# A helical minibinder against a bacterial DUF2442 domain

A tyrosine stands out from a serine- and glycine-containing loop of the target, a bacterial DUF2442 domain-containing protein. Beside it lie short strands and a cluster of acidic residues. The starting binder, a 90-residue miniprotein, lays its first and third helices across this surface.

Target sequence: MNQTAKKIEELSIVSLTVDEDSLTATISDGRRVSIPVAWFPRLESATLDQLKHFEISPSGYGIHWPDVDEDISIKAFINP

Starting binder sequence: MLSPEELLRLIDIFLFEEFREAFEEVRRSGRPSEERAEALVKEIFRRFEELARRLLEGYPEVREELYPRFRKAFLFYRNRFRKRVAREIA

Modelled complex:
């Protein structure tokens, strides 16, 4: 069994930092991963206040934006 | 043997992906409707109940504690899905 694959299955999003250009997730294994807001057109067109209004799902698997029609899972931050 | 947190995570993953795919179906339909959206909710609820029941049969000692948490997770995703559908129809 691949240890990397096992760790990804157990990983969760601990916190998220948002600015105009990037989403930065802190992962449960200690990594900090930034991805561009521009990858998500509905987030790119949102105001910064709307971007900052997010909810992390019950187990940390996903991020939800109530003001915008966008959901992102931990897979967006952790490439296989 | 899975922990209560790991069991909740399996439910969270299931619900996230099911409701995400359901919303994509509503968006792609070209004719989104509350009737179709509620049919999808019912299908997801049935599968969620089946998964929850199967998971908790393996862990009867924590069933009374965990099932309400699983159902709260379902309600979180269902309520969000309904809001997104309403926005899409409006």
């Amino acid at each position: 069994m691949n240890q990397t694959a096992k760790k990804i299955e157990e990983l969760s999003i601990v916190s998220l930092t948002v600015d105009e250009d990037s989403l930065t997730a802190t992962i449960s294994d200690g990594r900090r991963v930034s991805i561009p807001v521009a990858w998500f057109p509905r987030l790119e067109s949102a105001t910064l206040d709307q971007l900052k209004h997010f909810e992390i799902s019950p187990s940390g698997y996903g991020i939800h934006w109530p003001d915008v029609d966008e959901d992102i899972s931990i897979k967006a931050f952790i490439n296989p | 043997m899975l922990s209560p947190e790991e069991l909740l995570r399996l439910i969270d993953i299931f619900l996230f992906e099911e409701f995400r795919e359901a919303f994509e179906e509503v968006r792609r339909s070209g004719r989104p409707s509350e009737e179709r959206a509620e049919a999808l909710v019912k299908e997801i609820f049935r599968r969620f109940e089946e998964l929850a029941r199967r998971l908790l049969e393996g862990y009867p000692e924590v069933r009374e504690e965990l099932y309400p948490r699983f159902r709260k997770a379902f309600l979180f995703y269902r309520n969000r899905f309904r809001k997104r559908v309403a926005r899409e129809i409006a």

All structures and binding effects described here come from calculation, not experiment. Each mutant is built on and compared with the baseline, the best design up to that point.

## The acidic patch and the tyrosine loop

Binder R84, on helix 3, forms a salt bridge with target D71, packs against D69 and hydrogen-bonds to its backbone, but also lies near the like-charged R42. R84S is predicted to be tolerated, with no clear gain, and is not kept. The serine hydrogen-bonds to D69, and binder E24 pairs with target R42, which may offset the lost bridge.

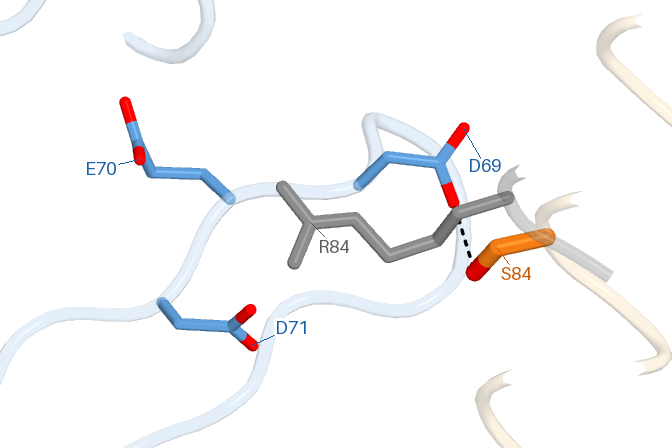
R84S beside target D69, E70 and D71, with the old side chain in gray, the new one in orange and target residues in blue. These views use one predicted model apiece and draw its polar contacts as dashes; the text counts only contacts that most of the models share.

I13L and F16T are made together on helix 1. Binder I13 rests on the tyrosine, target Y61, while F16 covers Y61, G62, H64, D71, I72 and S73. Predicted affinity is far lower, and the pair is discarded. The mutant has no reliably modelled binding position. Replacing a broad ring with a small polar side chain is a plausible cause, although the substitutions are not separated.

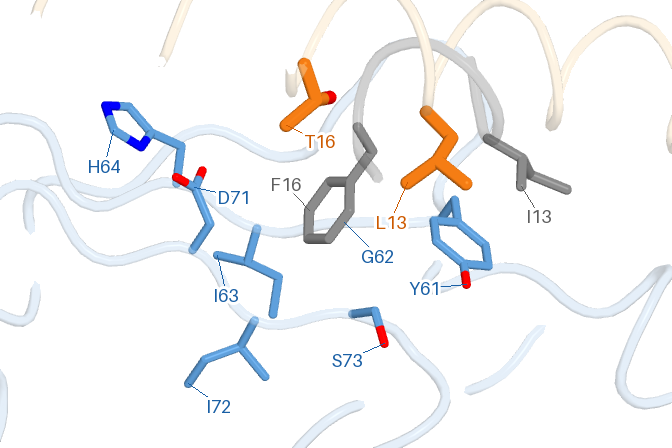
I13L and F16T with target Y61, H64, D71, I72 and S73.

Y77H changes a helix 3 residue that packs against target P58 and H64. The predicted effect is neutral, so the tyrosine stays. The histidine only grazes S57, P58 and H64, while binder F76 gains contact with S57. Close packing by residue 77 therefore seems dispensable.

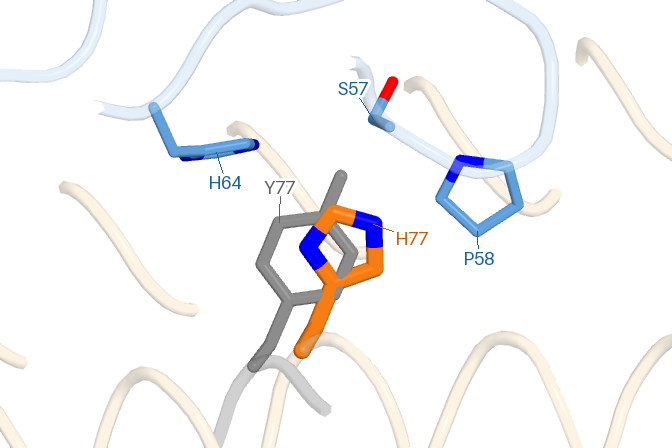
Y77H near target S57, P58 and H64.

F23K replaces a helix 1 phenylalanine that lightly brushes target R42 and D69. The predicted effect is positive, and this mutant becomes the baseline. The lysine forms salt bridges with D69 and D71, and binder R27 also pairs with D69, although binder R80 loses its bridge to D71. A flexible cation probably suits these carboxylates better than a loosely engaged aromatic ring.

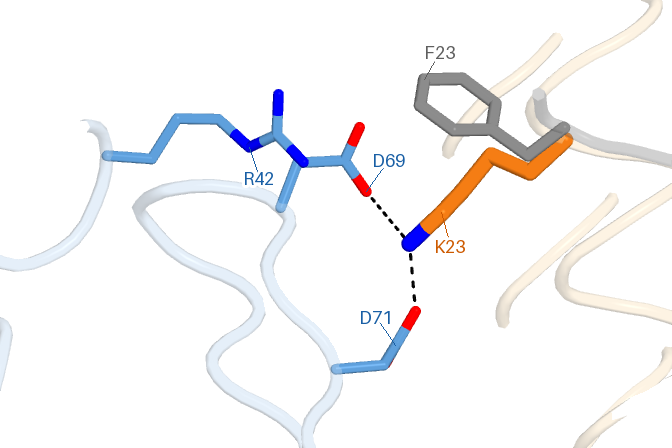
F23K with target R42, D69 and D71.

## The loops around target E9 and S59

L8N and D12E alter the early turns of helix 1. Binder L8 packs against target S59, and D12 hydrogen-bonds to S57, S59 and the backbone of Y61. Predicted affinity is essentially unchanged, and neither substitution is retained. The asparagine makes no lasting contact, while the glutamate keeps the bonds to both serines but not to Y61. These hydroxyl groups appear to accept a carboxylate of either length.

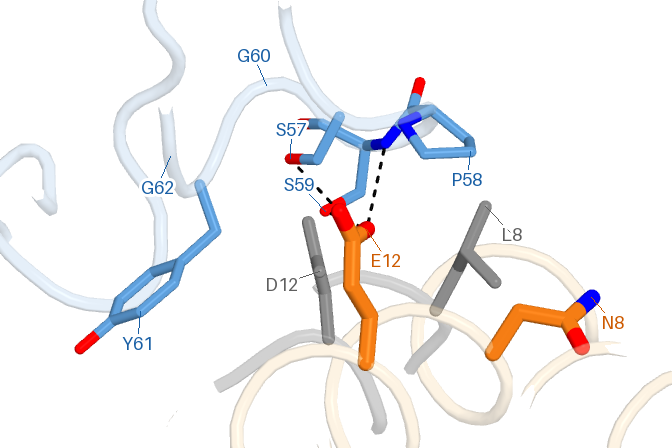
L8N and D12E along the target loop from S57 to G62.

Binder L10 has no persistent contact with the target. Its substitution, L10E, is predicted to be tolerated without benefit and is not adopted. The glutamate also stays clear of the target, which likely explains why the added charge matters so little.

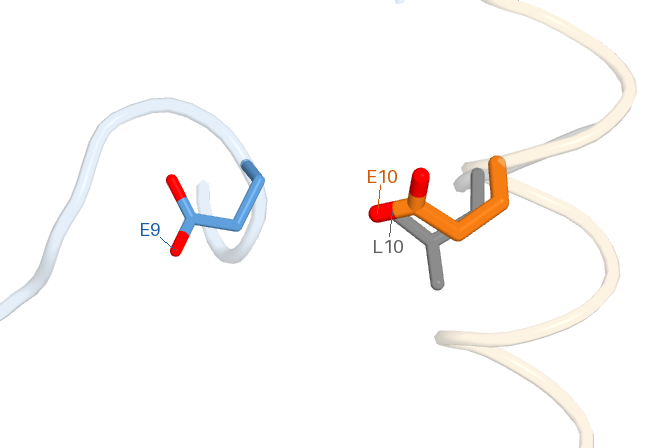
L10E with target E9 nearby.

E6L removes a binder carboxylate that sits near the like-charged target E10. Predicted affinity stays about level, and the baseline stands. The leucine packs against target E9. The relieved repulsion may have been weak to begin with, as is common where water screens charges at an interface edge.

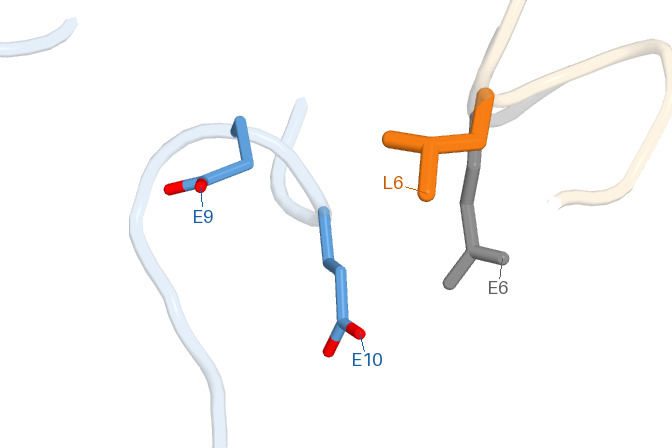
E6L next to target E9 and E10.

On helix 3, binder A73 packs against target P58. A73S has a neutral predicted effect and is set aside. The serine does not hold that contact, but binder D12 now touches P58 and R9 engages S59, perhaps compensating for a minor loss.

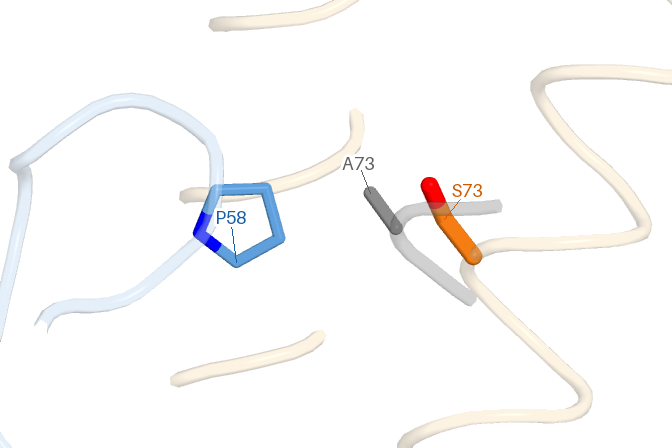
A73S opposite target P58.

## The strand surface and its acidic edge

F16M replaces the binder ring lying across target Y61, G62, D71, I72 and S73. The substitution is predicted to be damaging, so the phenylalanine remains. Methionine reaches the same residues and H64 as well, while binder D12 loses its bond to the Y61 backbone and R80 its packing on H64. A flat, rigid ring probably fills the space over the glycine better than a flexible chain does.

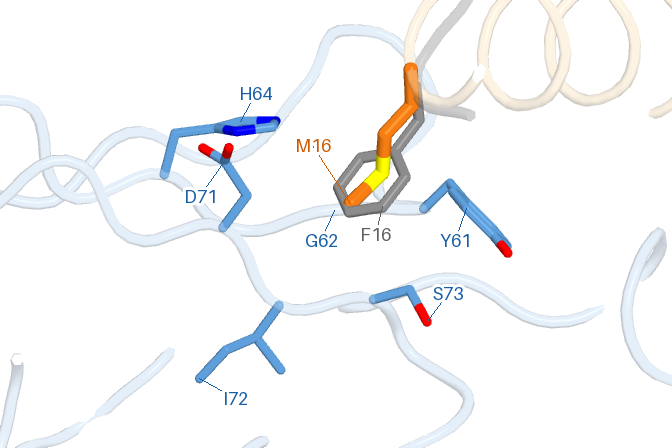
F16M over target Y61, G62, H64, D71, I72 and S73.

R84S is now made in the baseline containing K23, where binder R84 packs against and forms a salt bridge with target D69. Predicted affinity is higher, and the substitution is carried forward. The serine again hydrogen-bonds to D69. The contrast with the earlier neutral result suggests that, once binder K23 and R27 serve the acidic patch, another long cation is redundant or crowds them.

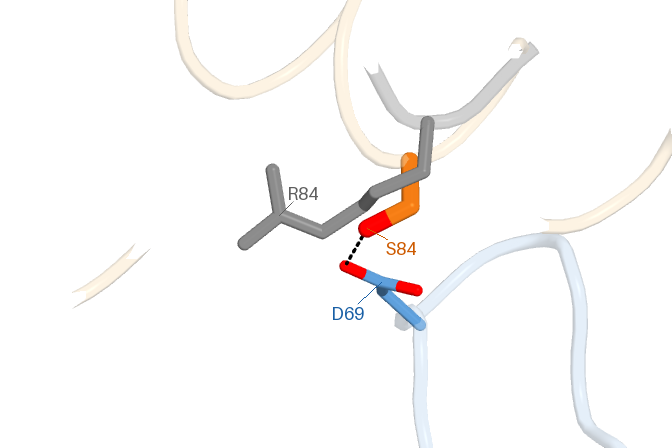
R84S beside target D69.

F45Y adds a hydroxyl to a residue on binder helix 2 that has no regular contact with the target. No appreciable change in affinity is predicted, and the mutant is dropped. The tyrosine is likewise away from the interface, so the loss of binder R80 packing on target P66 is presumably indirect.

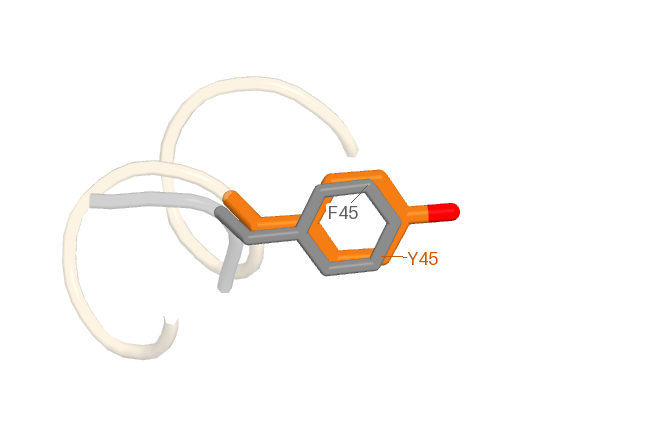
F45Y, with no target residue close enough to be drawn.

Binder R87 hydrogen-bonds to the backbone of target P66 and D67 and packs against D69. R87K is predicted to be advantageous and joins the baseline. The lysine only skims P66, so its own contacts do not explain the gain. Adjustments elsewhere may contribute, as binder D12 picks up packing on target P58, F16 on I63 and E17 on Y61.

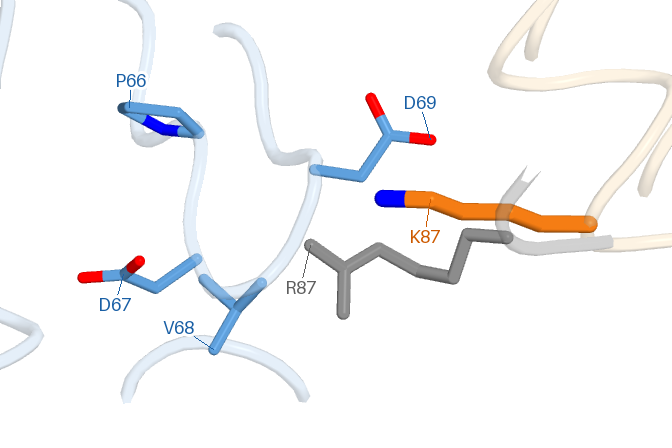
R87K alongside target P66, D67, V68 and D69.

D12S and F16I are combined in one mutant. Binder D12 hydrogen-bonds to target S57 and S59 and touches P58, while F16 spans S57, Y61, G62, I63 and D71 through S73. The predicted effect is negative, and the baseline is kept. The binder shifts: the serine only packs against Y61, the isoleucine loses S57, G62 and I63, and binder I13 and E17 leave Y61. Either the missing carboxylate or the missing ring could be responsible.

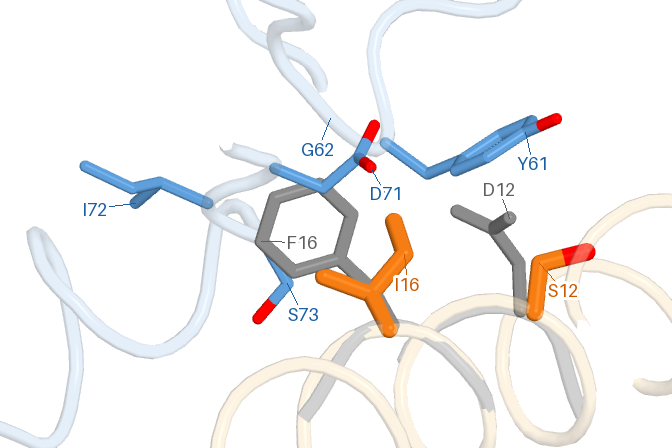
D12S and F16I with target Y61, G62, D71, I72 and S73, the old binder overlaid on the new pose.

K23R and R27S change the helix 1 cations facing the acidic patch. Binder K23 forms salt bridges with target D69 and D71, and R27 pairs with D69 while lying against R42. This combination is predicted to be severely damaging and is rejected. The binder moves, and neither new residue keeps a stable contact, although arginine preserves the charge at position 23. Losing the grip on D69 and D71 is the likely cause, but it cannot be assigned to one substitution.

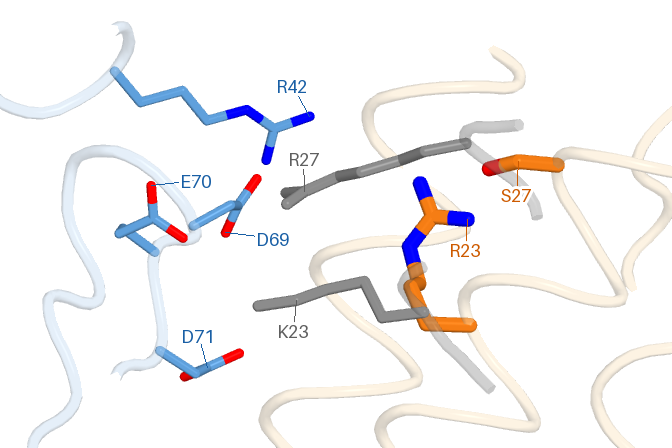
K23R and R27S near target R42, D69, E70 and D71.

## The flanks of the tyrosine loop

R9L and F76W involve both contacting helices. Binder R9 hydrogen-bonds to the backbone of target E9, L11 and S59, whereas F76 makes no sustained contact in this baseline. Predicted affinity rises, and both substitutions are adopted. The leucine packs against target E9, E10, S59 and Y61, and the tryptophan lies along E55, I56, S57 and P58. Added nonpolar packing plausibly outweighs the lost hydrogen bonds, though the share of each substitution is unknown.

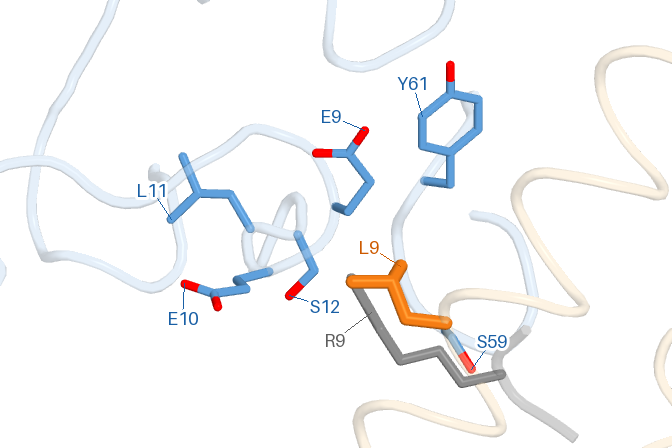
R9L among target E9, E10, L11, S59 and Y61.

I13A shortens a binder side chain that packs against target E9 and Y61. The change is predicted to be tolerated but brings no improvement, and the isoleucine is retained. Alanine still touches Y61, suggesting that bulk is not essential here. This also points tentatively to F16T as the more disruptive partner of I13L.

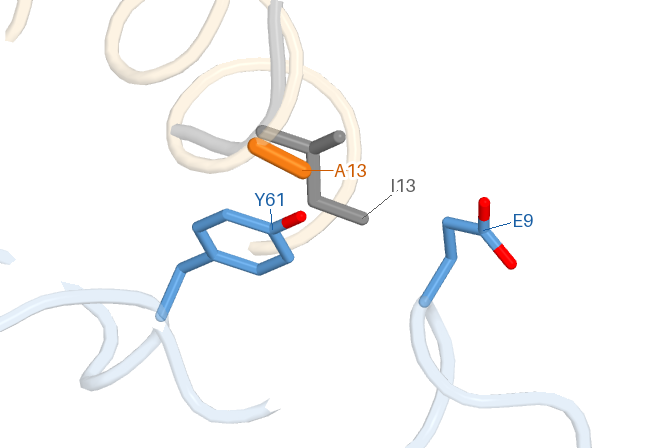
I13A facing target E9 and Y61.

## The assembled interface

The best design overall carries R9L, F23K, F76W, R84S and R87K. Its predicted affinity is far higher than that of the starting binder, and its interface is modelled with confidence.

Final binder sequence: MLSPEELLLLIDIFLFEEFREAKEEVRRSGRPSEERAEALVKEIFRRFEELARRLLEGYPEVREELYPRFRKAFLWYRNRFRKSVAKEIA

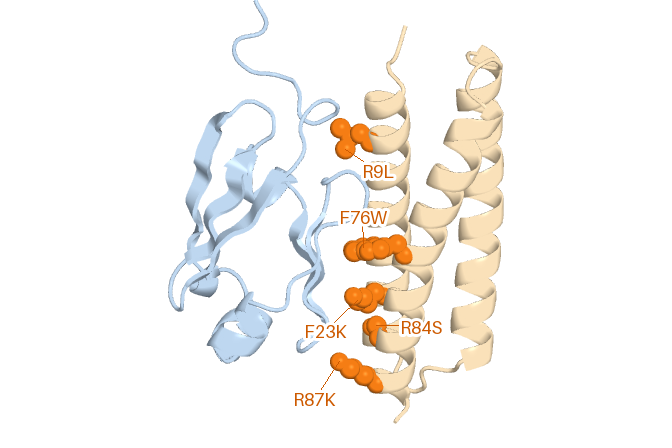
The final complex, with the target in pale blue, the binder in pale orange and the side chains that differ from the start as orange spheres.

At the center of the site, the predictions favor phenylalanine at binder position 16, spread over target Y61, G62 and D71 through S73. Around it they favor a carboxylate at position 12 for the serine loop, and leucine at 9 together with tryptophan at 76 to pack on either side of that loop. Position 13 accepts a small or a larger nonpolar residue, and the substitutions tried at 6, 10, 45, 73 and 77 matter little.

At target D69 and D71, the predictions favor positive charge delivered from helix 1, through lysine at 23 alongside arginine at 27. With those in place, helix 3 fares better with a small hydrogen-bonding serine at 84 and with lysine at 87 than with arginine at either. The changes to avoid, on these predictions, are giving up the ring at position 16 and disturbing the K23 and R27 pair that holds the acidic patch.